# Flavodoxin and an 80-residue minibinder: edits at the interface

The target is Flavodoxin from Vibrio; the sequence shown may be one domain of it.

Target sequence: MTPSSHAIVEIKNQWLWSQVDVEYPTPESLKGRALYQAHTASRQVQPFASQPQDSAALDDIFLVDFHRLTIMFALLQAAQMETEAEQNLLVEFFTQIIFSEPCSLYVGFENSQPVAAAIVTAHDDNVLVSDIALNTNQTYADAPQFAAAVLAKWCQAHAFDGEAFLEV

Starting binder sequence: REFSFDVDVFDAMEFFEAKAERSDSPFAREFRRHVEEYRGEELSERERRLAFRRILHIMLRFYPDEFFRLLDEFEEARAQ

Predicted structure:
């Protein structure tokens, strides 16, 4: 893990963890953050090479910018947990997110159903794709494939010629 | 002070909507804006509950004094 990849992962973590650093957090949202931290503590960051993408395939990937997409994002993240109790805590945590730089949330659809989620974090000349959640689907084979699509989608709105990283 | 989702979210939202219709406060304007965002959407009951919980948390985060005043009124009305 390089110093640059450590810095951008820390930026994403601090941004996400801070979403419940508020005056009146719910106990459930704080437990959800603790569960997220425990679940993700062993993830690794690696260099990530972009892949050519058919621009039409990116039409089913959306920046999360309103309440309904935020709920879908949270449910996709929670679905990765084994128990309903854990799922409810993660939903509580992820639904606290207020949209702000440097992180952007994305949801990917298949046949009008949300099937994939990820976070894109940009800092200096680096970008991180992280928090990849995949439900059963025929469009995105694995986390690197969805990450490549999300990065391409993000690049439609951002000039980028720096280094990319994937956290899994 | 603590806000828990033991409160019936649908009843709380109905109460807050009624109060917001009669007000021009910043709280009321923002609350109506958030509610309008999902008006007409086809949402499951689970999705509606989560959306309402999110709206209430946003209002609590940015307008805590008004939120708790309305919550106290809601709880008092339910106790009757």

Every structure and every effect on binding described here is computed, a verdict drawn from how a structure prediction model scored the modelled interface, and none of it has been measured.

## The N-terminal loop and the middle of helix 3

Q: Phe5 lies in the binder's N-terminal loop. How does the candidate with the edit Phe5Met compare with the starting design?

A: It is predicted to be neutral, so the starting design stays the best design so far. Phe5 packs on the target's Thr26, while Met5 packs on the target's Glu28 instead. One modest contact replaces another, which probably explains why little changes.

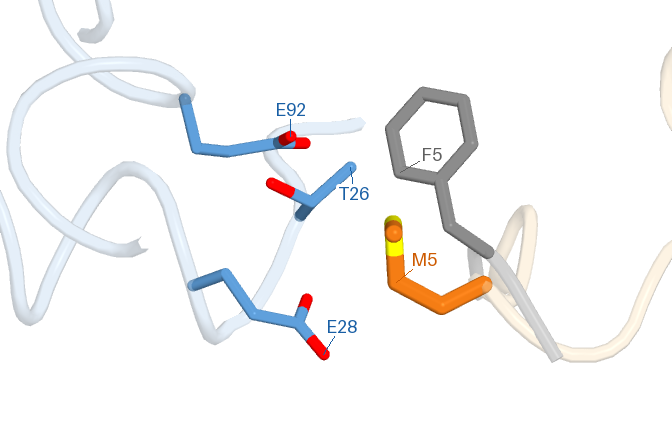
Close-up of Phe5Met, with the old side chain gray, the new one orange and target residues Thr26, Glu28 and Glu92 blue. Here and below, any dashes link polar atoms that lie close in one sampled model; some don't hold up in repeat predictions, and the text doesn't count them.

Q: Arg54 is on the binder's helix 3. What follows from Arg54Glu, which reverses its charge?

A: The candidate underperforms in silico by a wide margin, and the edit is dropped. Arg54 hydrogen-bonds to the target's His67 and to the backbone of its Thr95 and Ile97, and packs on His67, Thr70 and Ile71. Glu54 keeps the His67 bond and the packing on His67 and Ile71, but loses the rest. The likely reason is that a shorter, negatively charged side chain cannot replace arginine's bonds to the target backbone.

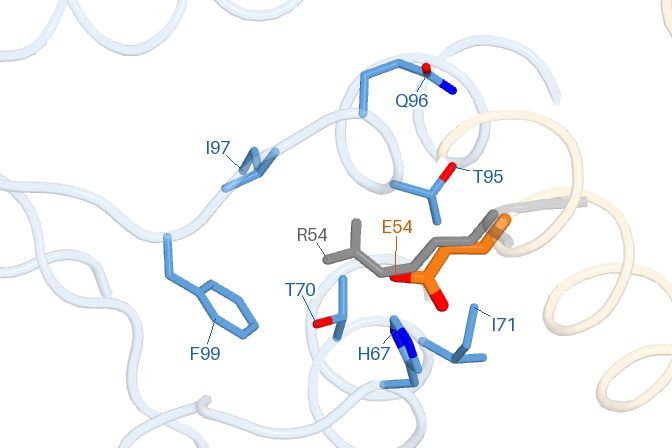
Close-up of Arg54Glu, with target residues His67, Thr70, Ile71, Thr95, Gln96, Ile97 and Phe99.

Q: Leu50 is also on helix 3. What does Leu50Asp do?

A: The calculation strongly disfavors it, and the starting design remains the best design so far. Leu50 packs on the target's Ile71, Leu75 and Val91, three nonpolar side chains. The model places Asp50 too uncertainly for its contacts to be read. A charged group is probably a poor match for such greasy surroundings.

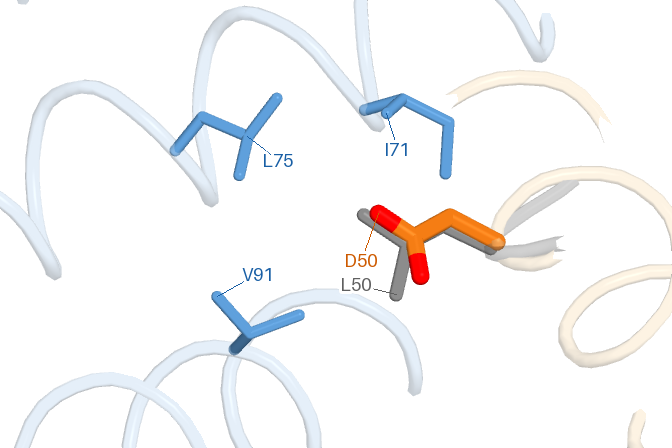
Close-up of Leu50Asp, laid onto the earlier design's pose, with target residues Ile71, Leu75 and Val91.

Q: At the same position, what does the milder Leu50Val do?

A: The modelled interface improves, and Leu50Val is carried forward in the new best design so far. Val50 still packs on the target's Ile71 and Val91 but gives up Leu75. Elsewhere, binder Phe3 now packs on target Thr26, and Phe5 packs on target Glu28 and bonds to it through its own backbone. Binder Arg54 loses its packing on His67 and Ile71. A smaller nonpolar side chain may let the surfaces settle together better.

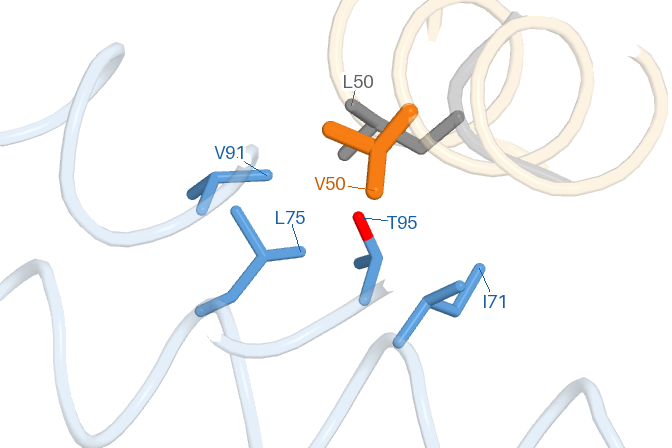
Close-up of Leu50Val, with target residues Ile71, Leu75, Val91 and Thr95.

## The loops and helix 2

Q: A candidate combines Phe5Tyr in the N-terminal loop, Glu42Leu in the loop after helix 2, and Leu60Phe on helix 3. How does it fare?

A: It is expected to hurt binding badly, so none of the three edits is kept. Phe5 packs on the target's Glu28, Asn88, Leu89 and Glu92; Tyr5 keeps only Glu28, along with the backbone hydrogen bond there. Residue 42 hardly reaches target Arg68 with either side chain, and residue 60 packs on target Tyr24 both before and after. The narrower contact at position 5 may contribute, but the trial cannot say which edit is responsible.

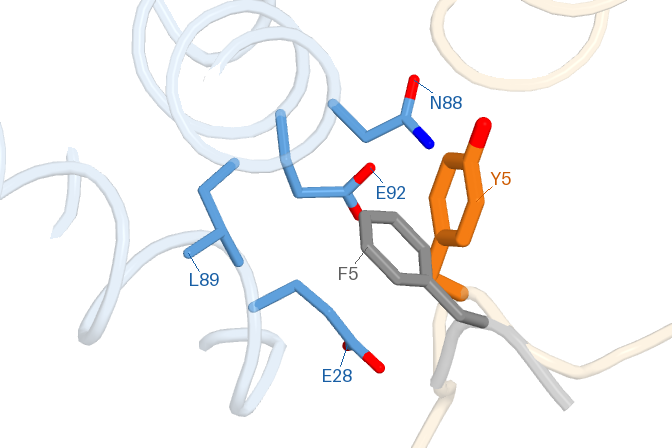
Close-up of Phe5Tyr, with target residues Glu28, Asn88, Leu89 and Glu92.

Q: Arg39 sits in a binder loop near helix 2. What happens with Arg39Asp?

A: The candidate falls far behind the best design so far, which is unchanged. Neither Arg39 nor Asp39 makes a steady contact with the target, so the cause is not visible at the site. The shifts are elsewhere: binder Glu2 leaves target Pro27, Phe5 loses both its packing and its backbone bond at target Glu28, and binder Asp6 comes close to that same negative Glu28. These accompany the result without fully explaining it.

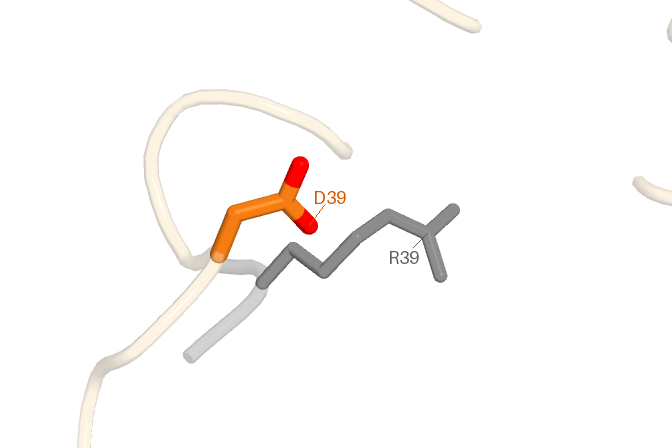
Close-up of Arg39Asp, where no target residue is close enough to be drawn.

Q: What is the effect of combining Phe5Gln in the N-terminal loop, His57Phe on helix 3 and Glu75Lys on helix 4?

A: The set is predicted to be neutral and is not adopted. Gln5 keeps its backbone bond and packing at target Glu28 and adds a hydrogen bond to target Glu92. Phe57 loses histidine's hydrogen bonds to target Glu92 and Gln96, but still packs on both and on Thr26, and now touches Thr95. Residue 75 makes no steady contact either way. Added packing may offset the lost polar bonds, though the edits are not separated.

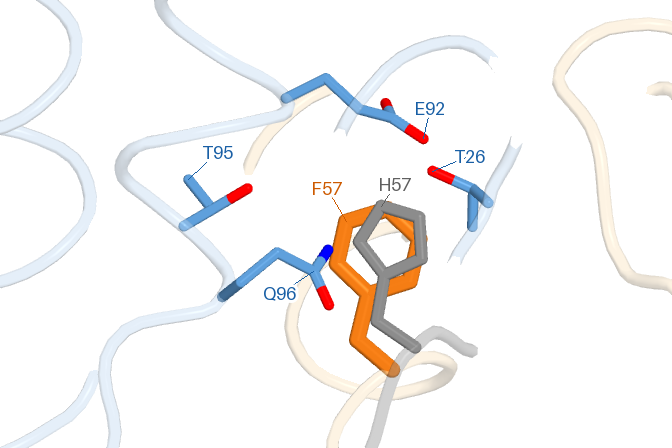
Close-up of His57Phe, with target residues Thr26, Glu92, Thr95 and Gln96.

Q: Next come Phe3Tyr and Phe5Tyr in the N-terminal loop, together with Glu37Pro on helix 2. Does this candidate gain or lose?

A: It loses: the modelled interface deteriorates, and all three edits are left out. Tyr3 packs on target Thr26 as Phe3 does, and Tyr5 keeps most of Phe5's contacts, missing only Leu89. The larger change is at position 37, where glutamate packs on target His67 and bonds to its backbone, while proline has no steady contact. Proline has no polar side chain to make that bond, a plausible but unisolated cause.

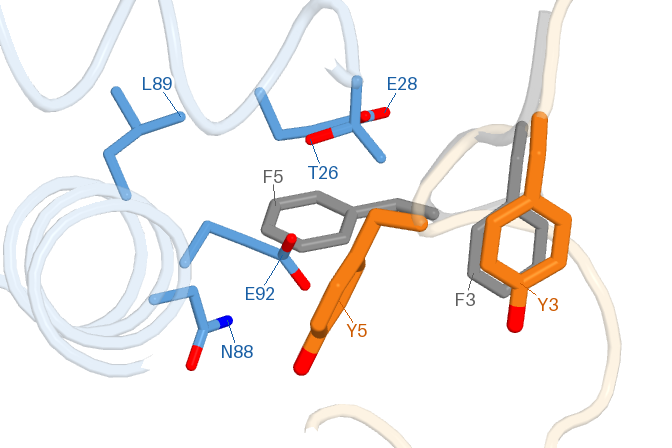
Close-up of Phe5Tyr and Phe3Tyr, with target residues Thr26, Glu28, Asn88, Leu89 and Glu92.

Q: Glu41 is in the loop after helix 2. What does Glu41Phe change?

A: The edit is predicted to be deleterious, and the best design so far stands. Glu41 packs on the target's Arg68 and forms a salt bridge with it; Phe41 keeps only the packing. The missing charge pairing is the likeliest reason. The N-terminal loop shifts too, with binder Phe5 losing its contacts at target Glu28.

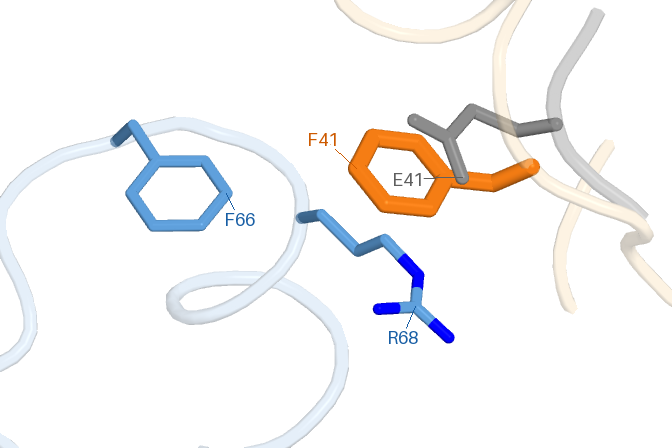
Close-up of Glu41Phe, with target residues Phe66 and Arg68.

## The binder's N-terminus and the outer part of helix 3

Q: Glu2 lies near the start of the binder. What does Glu2Gln, which removes its charge, do?

A: This candidate underperforms in silico, and Glu2 is retained. Both side chains pack on target Pro27, and the only other change is that binder Phe5 no longer touches target Leu89. The contacts offer little to explain the drop.

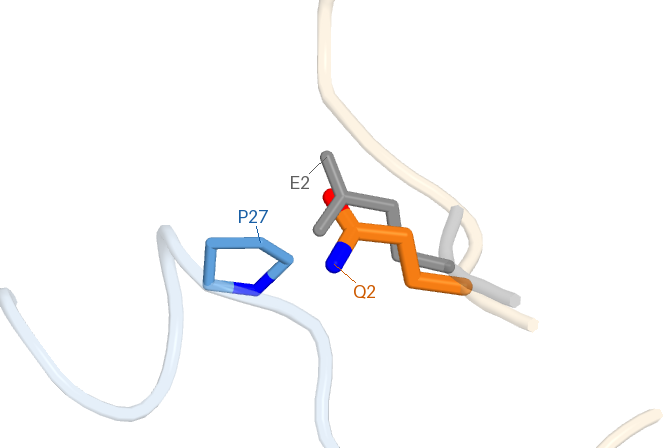
Close-up of Glu2Gln, with target residue Pro27.

Q: Arg61 is toward the end of helix 3. Is Arg61Lys, which keeps the positive charge, a safe swap?

A: Not by this calculation, which disfavors it heavily; Arg61 stays. Lys61 packs on target Val22 and Ile98 just as arginine does, but binder Phe5 loses its packing on target Glu28, Asn88 and Leu89. Contacts at position 61 itself do not account for the loss. It does suggest that positive charge alone is not enough here.

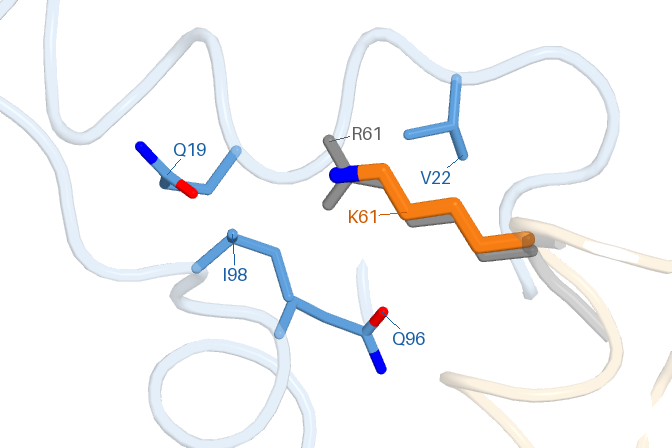
Close-up of Arg61Lys, with target residues Gln19, Val22, Gln96 and Ile98.

Q: Phe5Met returns, now joined by Tyr38Leu on helix 2 and His57Asn on helix 3. What does the trio do?

A: It outperforms the best design so far in silico, and all three edits are carried forward. Met5 packs on target Glu28 alone. Leu38 hardly meets target His67, whereas Tyr38 packs on both His67 and Arg68. Asn57 keeps the hydrogen bond to target Glu92 and the packing on Gln96, but drops Thr26. Meanwhile, binder Leu43 packs on target Arg68, Arg53 on Glu92 and Arg54 on His67. Those new contacts may compensate for the lost ones, but the benefit belongs to the set.

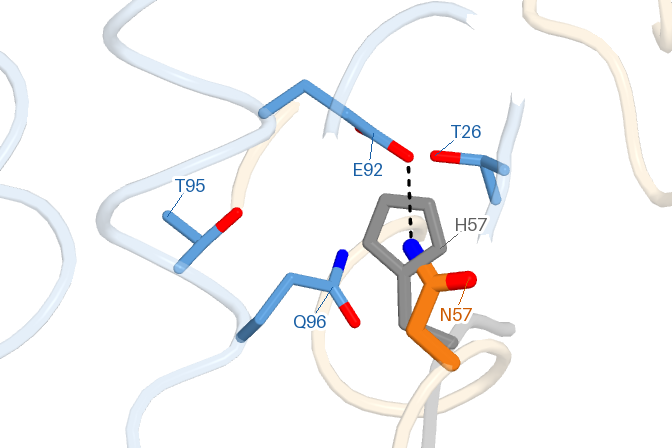
Close-up of His57Asn, with target residues Thr26, Glu92, Thr95 and Gln96.

## Around target residues Pro27, Ile71 and Tyr24

Q: Ser4 is in the N-terminal loop. What does Ser4Thr add?

A: Nothing the calculation rewards: the candidate is about level with the best design so far, and serine stays. Ser4 makes only a marginal approach to target Glu28, while Thr4 packs on target Pro27. The gain is probably too small to matter.

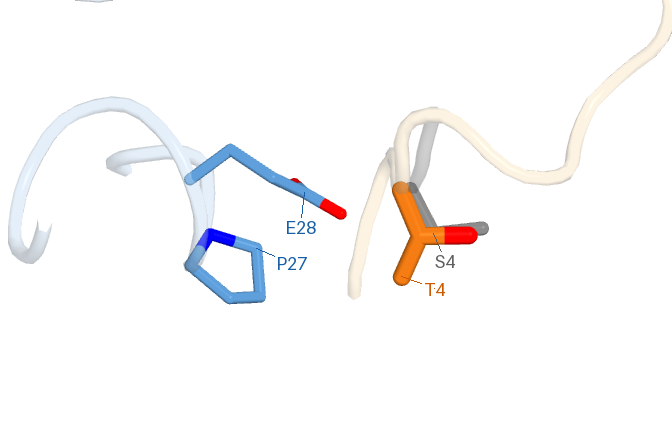
Close-up of Ser4Thr, with target residues Pro27 and Glu28.

Q: How does a candidate with Glu2Gln at the N-terminus, Val50Ile on helix 3 and Phe68Trp on helix 4 perform?

A: It is predicted to be neutral, and none of its edits is adopted. Gln2 still packs on target Pro27 and Trp68 still packs on target Tyr24. Ile50 regains target Leu75 while holding Ile71 and Val91. The extra reach brings no net gain, perhaps because the effects of the three edits offset one another.

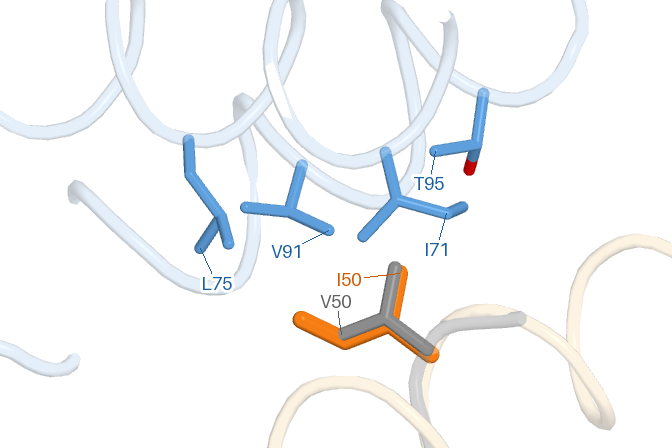
Close-up of Val50Ile, with target residues Ile71, Leu75, Val91 and Thr95.

Q: Phe68Trp appears again, this time with Ala51Phe on helix 3 and Pro64Val on helix 4. What is the result?

A: The set is expected to help, and all three edits enter the new best design so far. Ala51 packs on target Ile71; the larger, aromatic Phe51 covers both Ile71 and His67. Val64 and Trp68 keep their predecessors' packing on target Tyr24. Phe51's added surface is a reasonable explanation, though no trial tests it alone.

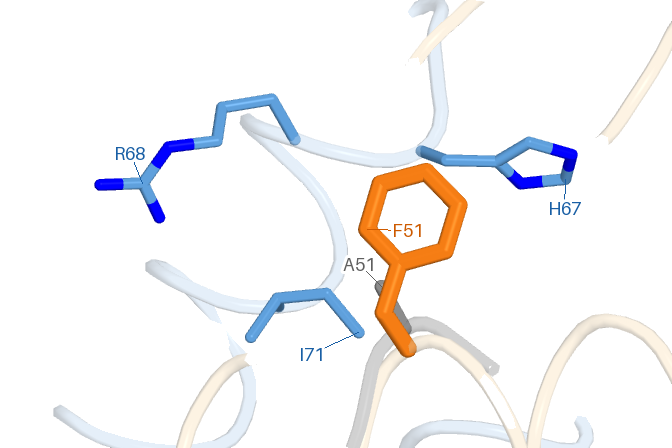
Close-up of Ala51Phe, with target residues His67, Arg68 and Ile71.

Q: What if helix 3 takes Phe51Leu, Asn57Ser and Leu60Phe together?

A: The candidate does far worse than the best design so far, and all three edits are rejected. Leu51 still packs on target His67 and Ile71, and Phe60 on target Tyr24. Ser57 bonds to target Gln96 rather than Glu92 and loses asparagine's packing. That lost polar partner may matter, but the edits are not separated.

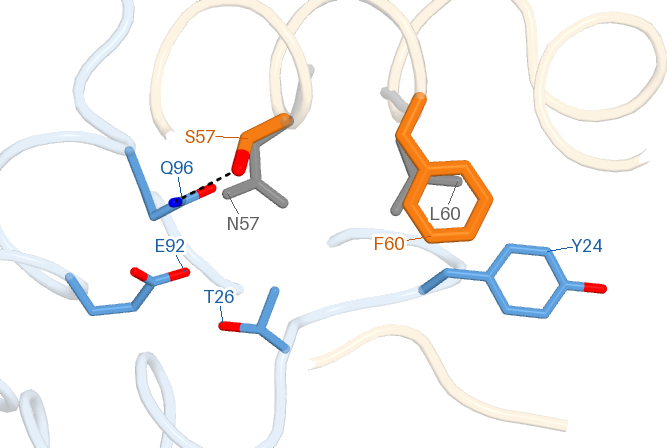
Close-up of Asn57Ser and Leu60Phe, with target residues Tyr24, Thr26, Glu92 and Gln96.

Q: Phe3His in the N-terminal loop, His34Leu on helix 2 and Phe62Leu on helix 3 are tried together. What follows?

A: The modelled interface deteriorates sharply, and none is kept. His3 moves onto target Tyr24. Leu34 still packs on target His67 but cannot make histidine's hydrogen bond to it, and Leu62 loses Phe62's packing on target Ile98. Losing both a polar and a nonpolar contact fits the decline, without ranking the edits.

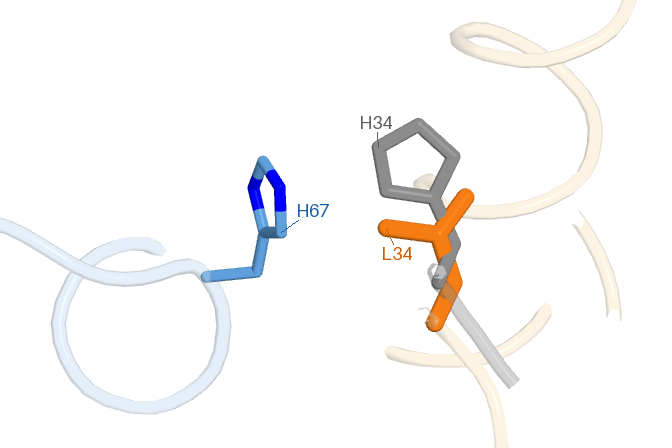
Close-up of His34Leu, with target residue His67.

Q: Three positions revert to their starting residues: Val50Leu and Asn57His on helix 3, and Trp68Phe on helix 4. How does this candidate compare?

A: It is strongly disfavored by the calculation, so the best design so far keeps Val50, Asn57 and Trp68. Leu50 regains target Leu75, and Phe68 still packs on target Tyr24. His57, however, lacks asparagine's hydrogen bond to target Glu92, and binder Arg46 loses its bond to target Gln87. The lost polar bonds may outweigh the added packing, but the edits cannot be told apart.

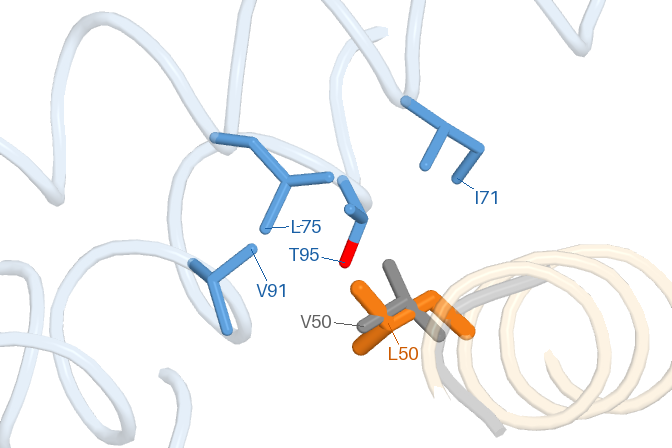
Close-up of Val50Leu, with target residues Ile71, Leu75, Val91 and Thr95.

## The overall best design

The best design overall carries Phe5Met, Tyr38Leu, Leu50Val, Ala51Phe, His57Asn, Pro64Val and Phe68Trp. It is predicted to be far better than the starting design.

Final binder sequence: REFSMDVDVFDAMEFFEAKAERSDSPFAREFRRHVEELRGEELSERERRVFFRRILNIMLRFYVDEFWRLLDEFEEARAQ

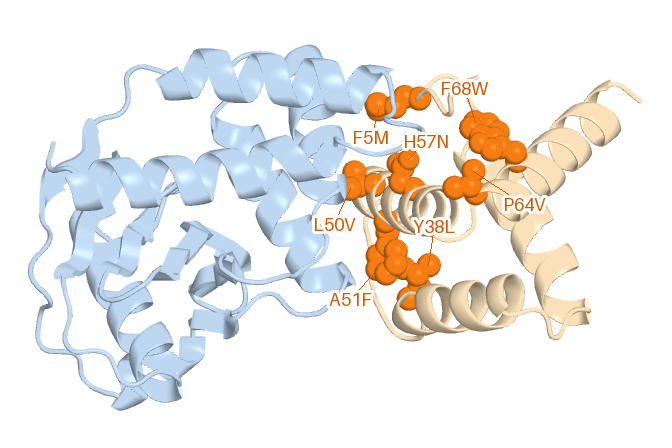
The whole final complex, with the target pale blue, the binder pale orange and the side chains that differ from the start as orange spheres.

## What this target wants from a binder

The predictions favor a nonpolar center on helix 3. Position 50 faces target Ile71 and Val91: valine beats leucine when tested alone, and aspartate is strongly disfavored. Phe51 adds aromatic cover over Ile71 and His67, though its benefit was seen only alongside other edits.

Around that center, specific polar side chains appear to matter. Arg54 is best kept for its bonds to the target backbone, and Glu41 for its charge pairing with target Arg68. Arg61 should stay arginine, even though the contacts do not show why lysine fails. His34 and Glu37 both bond at target His67, and candidates replacing them fared worse, but always with other edits present. Asn57 comes with a bond to target Glu92, again with support only from combinations.

At the edges, nonpolar residues at 60, 64 and 68 cover target Tyr24. Position 5 tolerates methionine, while tyrosine appeared only in losing sets. Glu2 is the safer choice beside target Pro27, since glutamine hurt alone but was neutral in a later set. Arg39 also deserves caution: it touches nothing on the target, yet reversing its charge is predicted to be costly.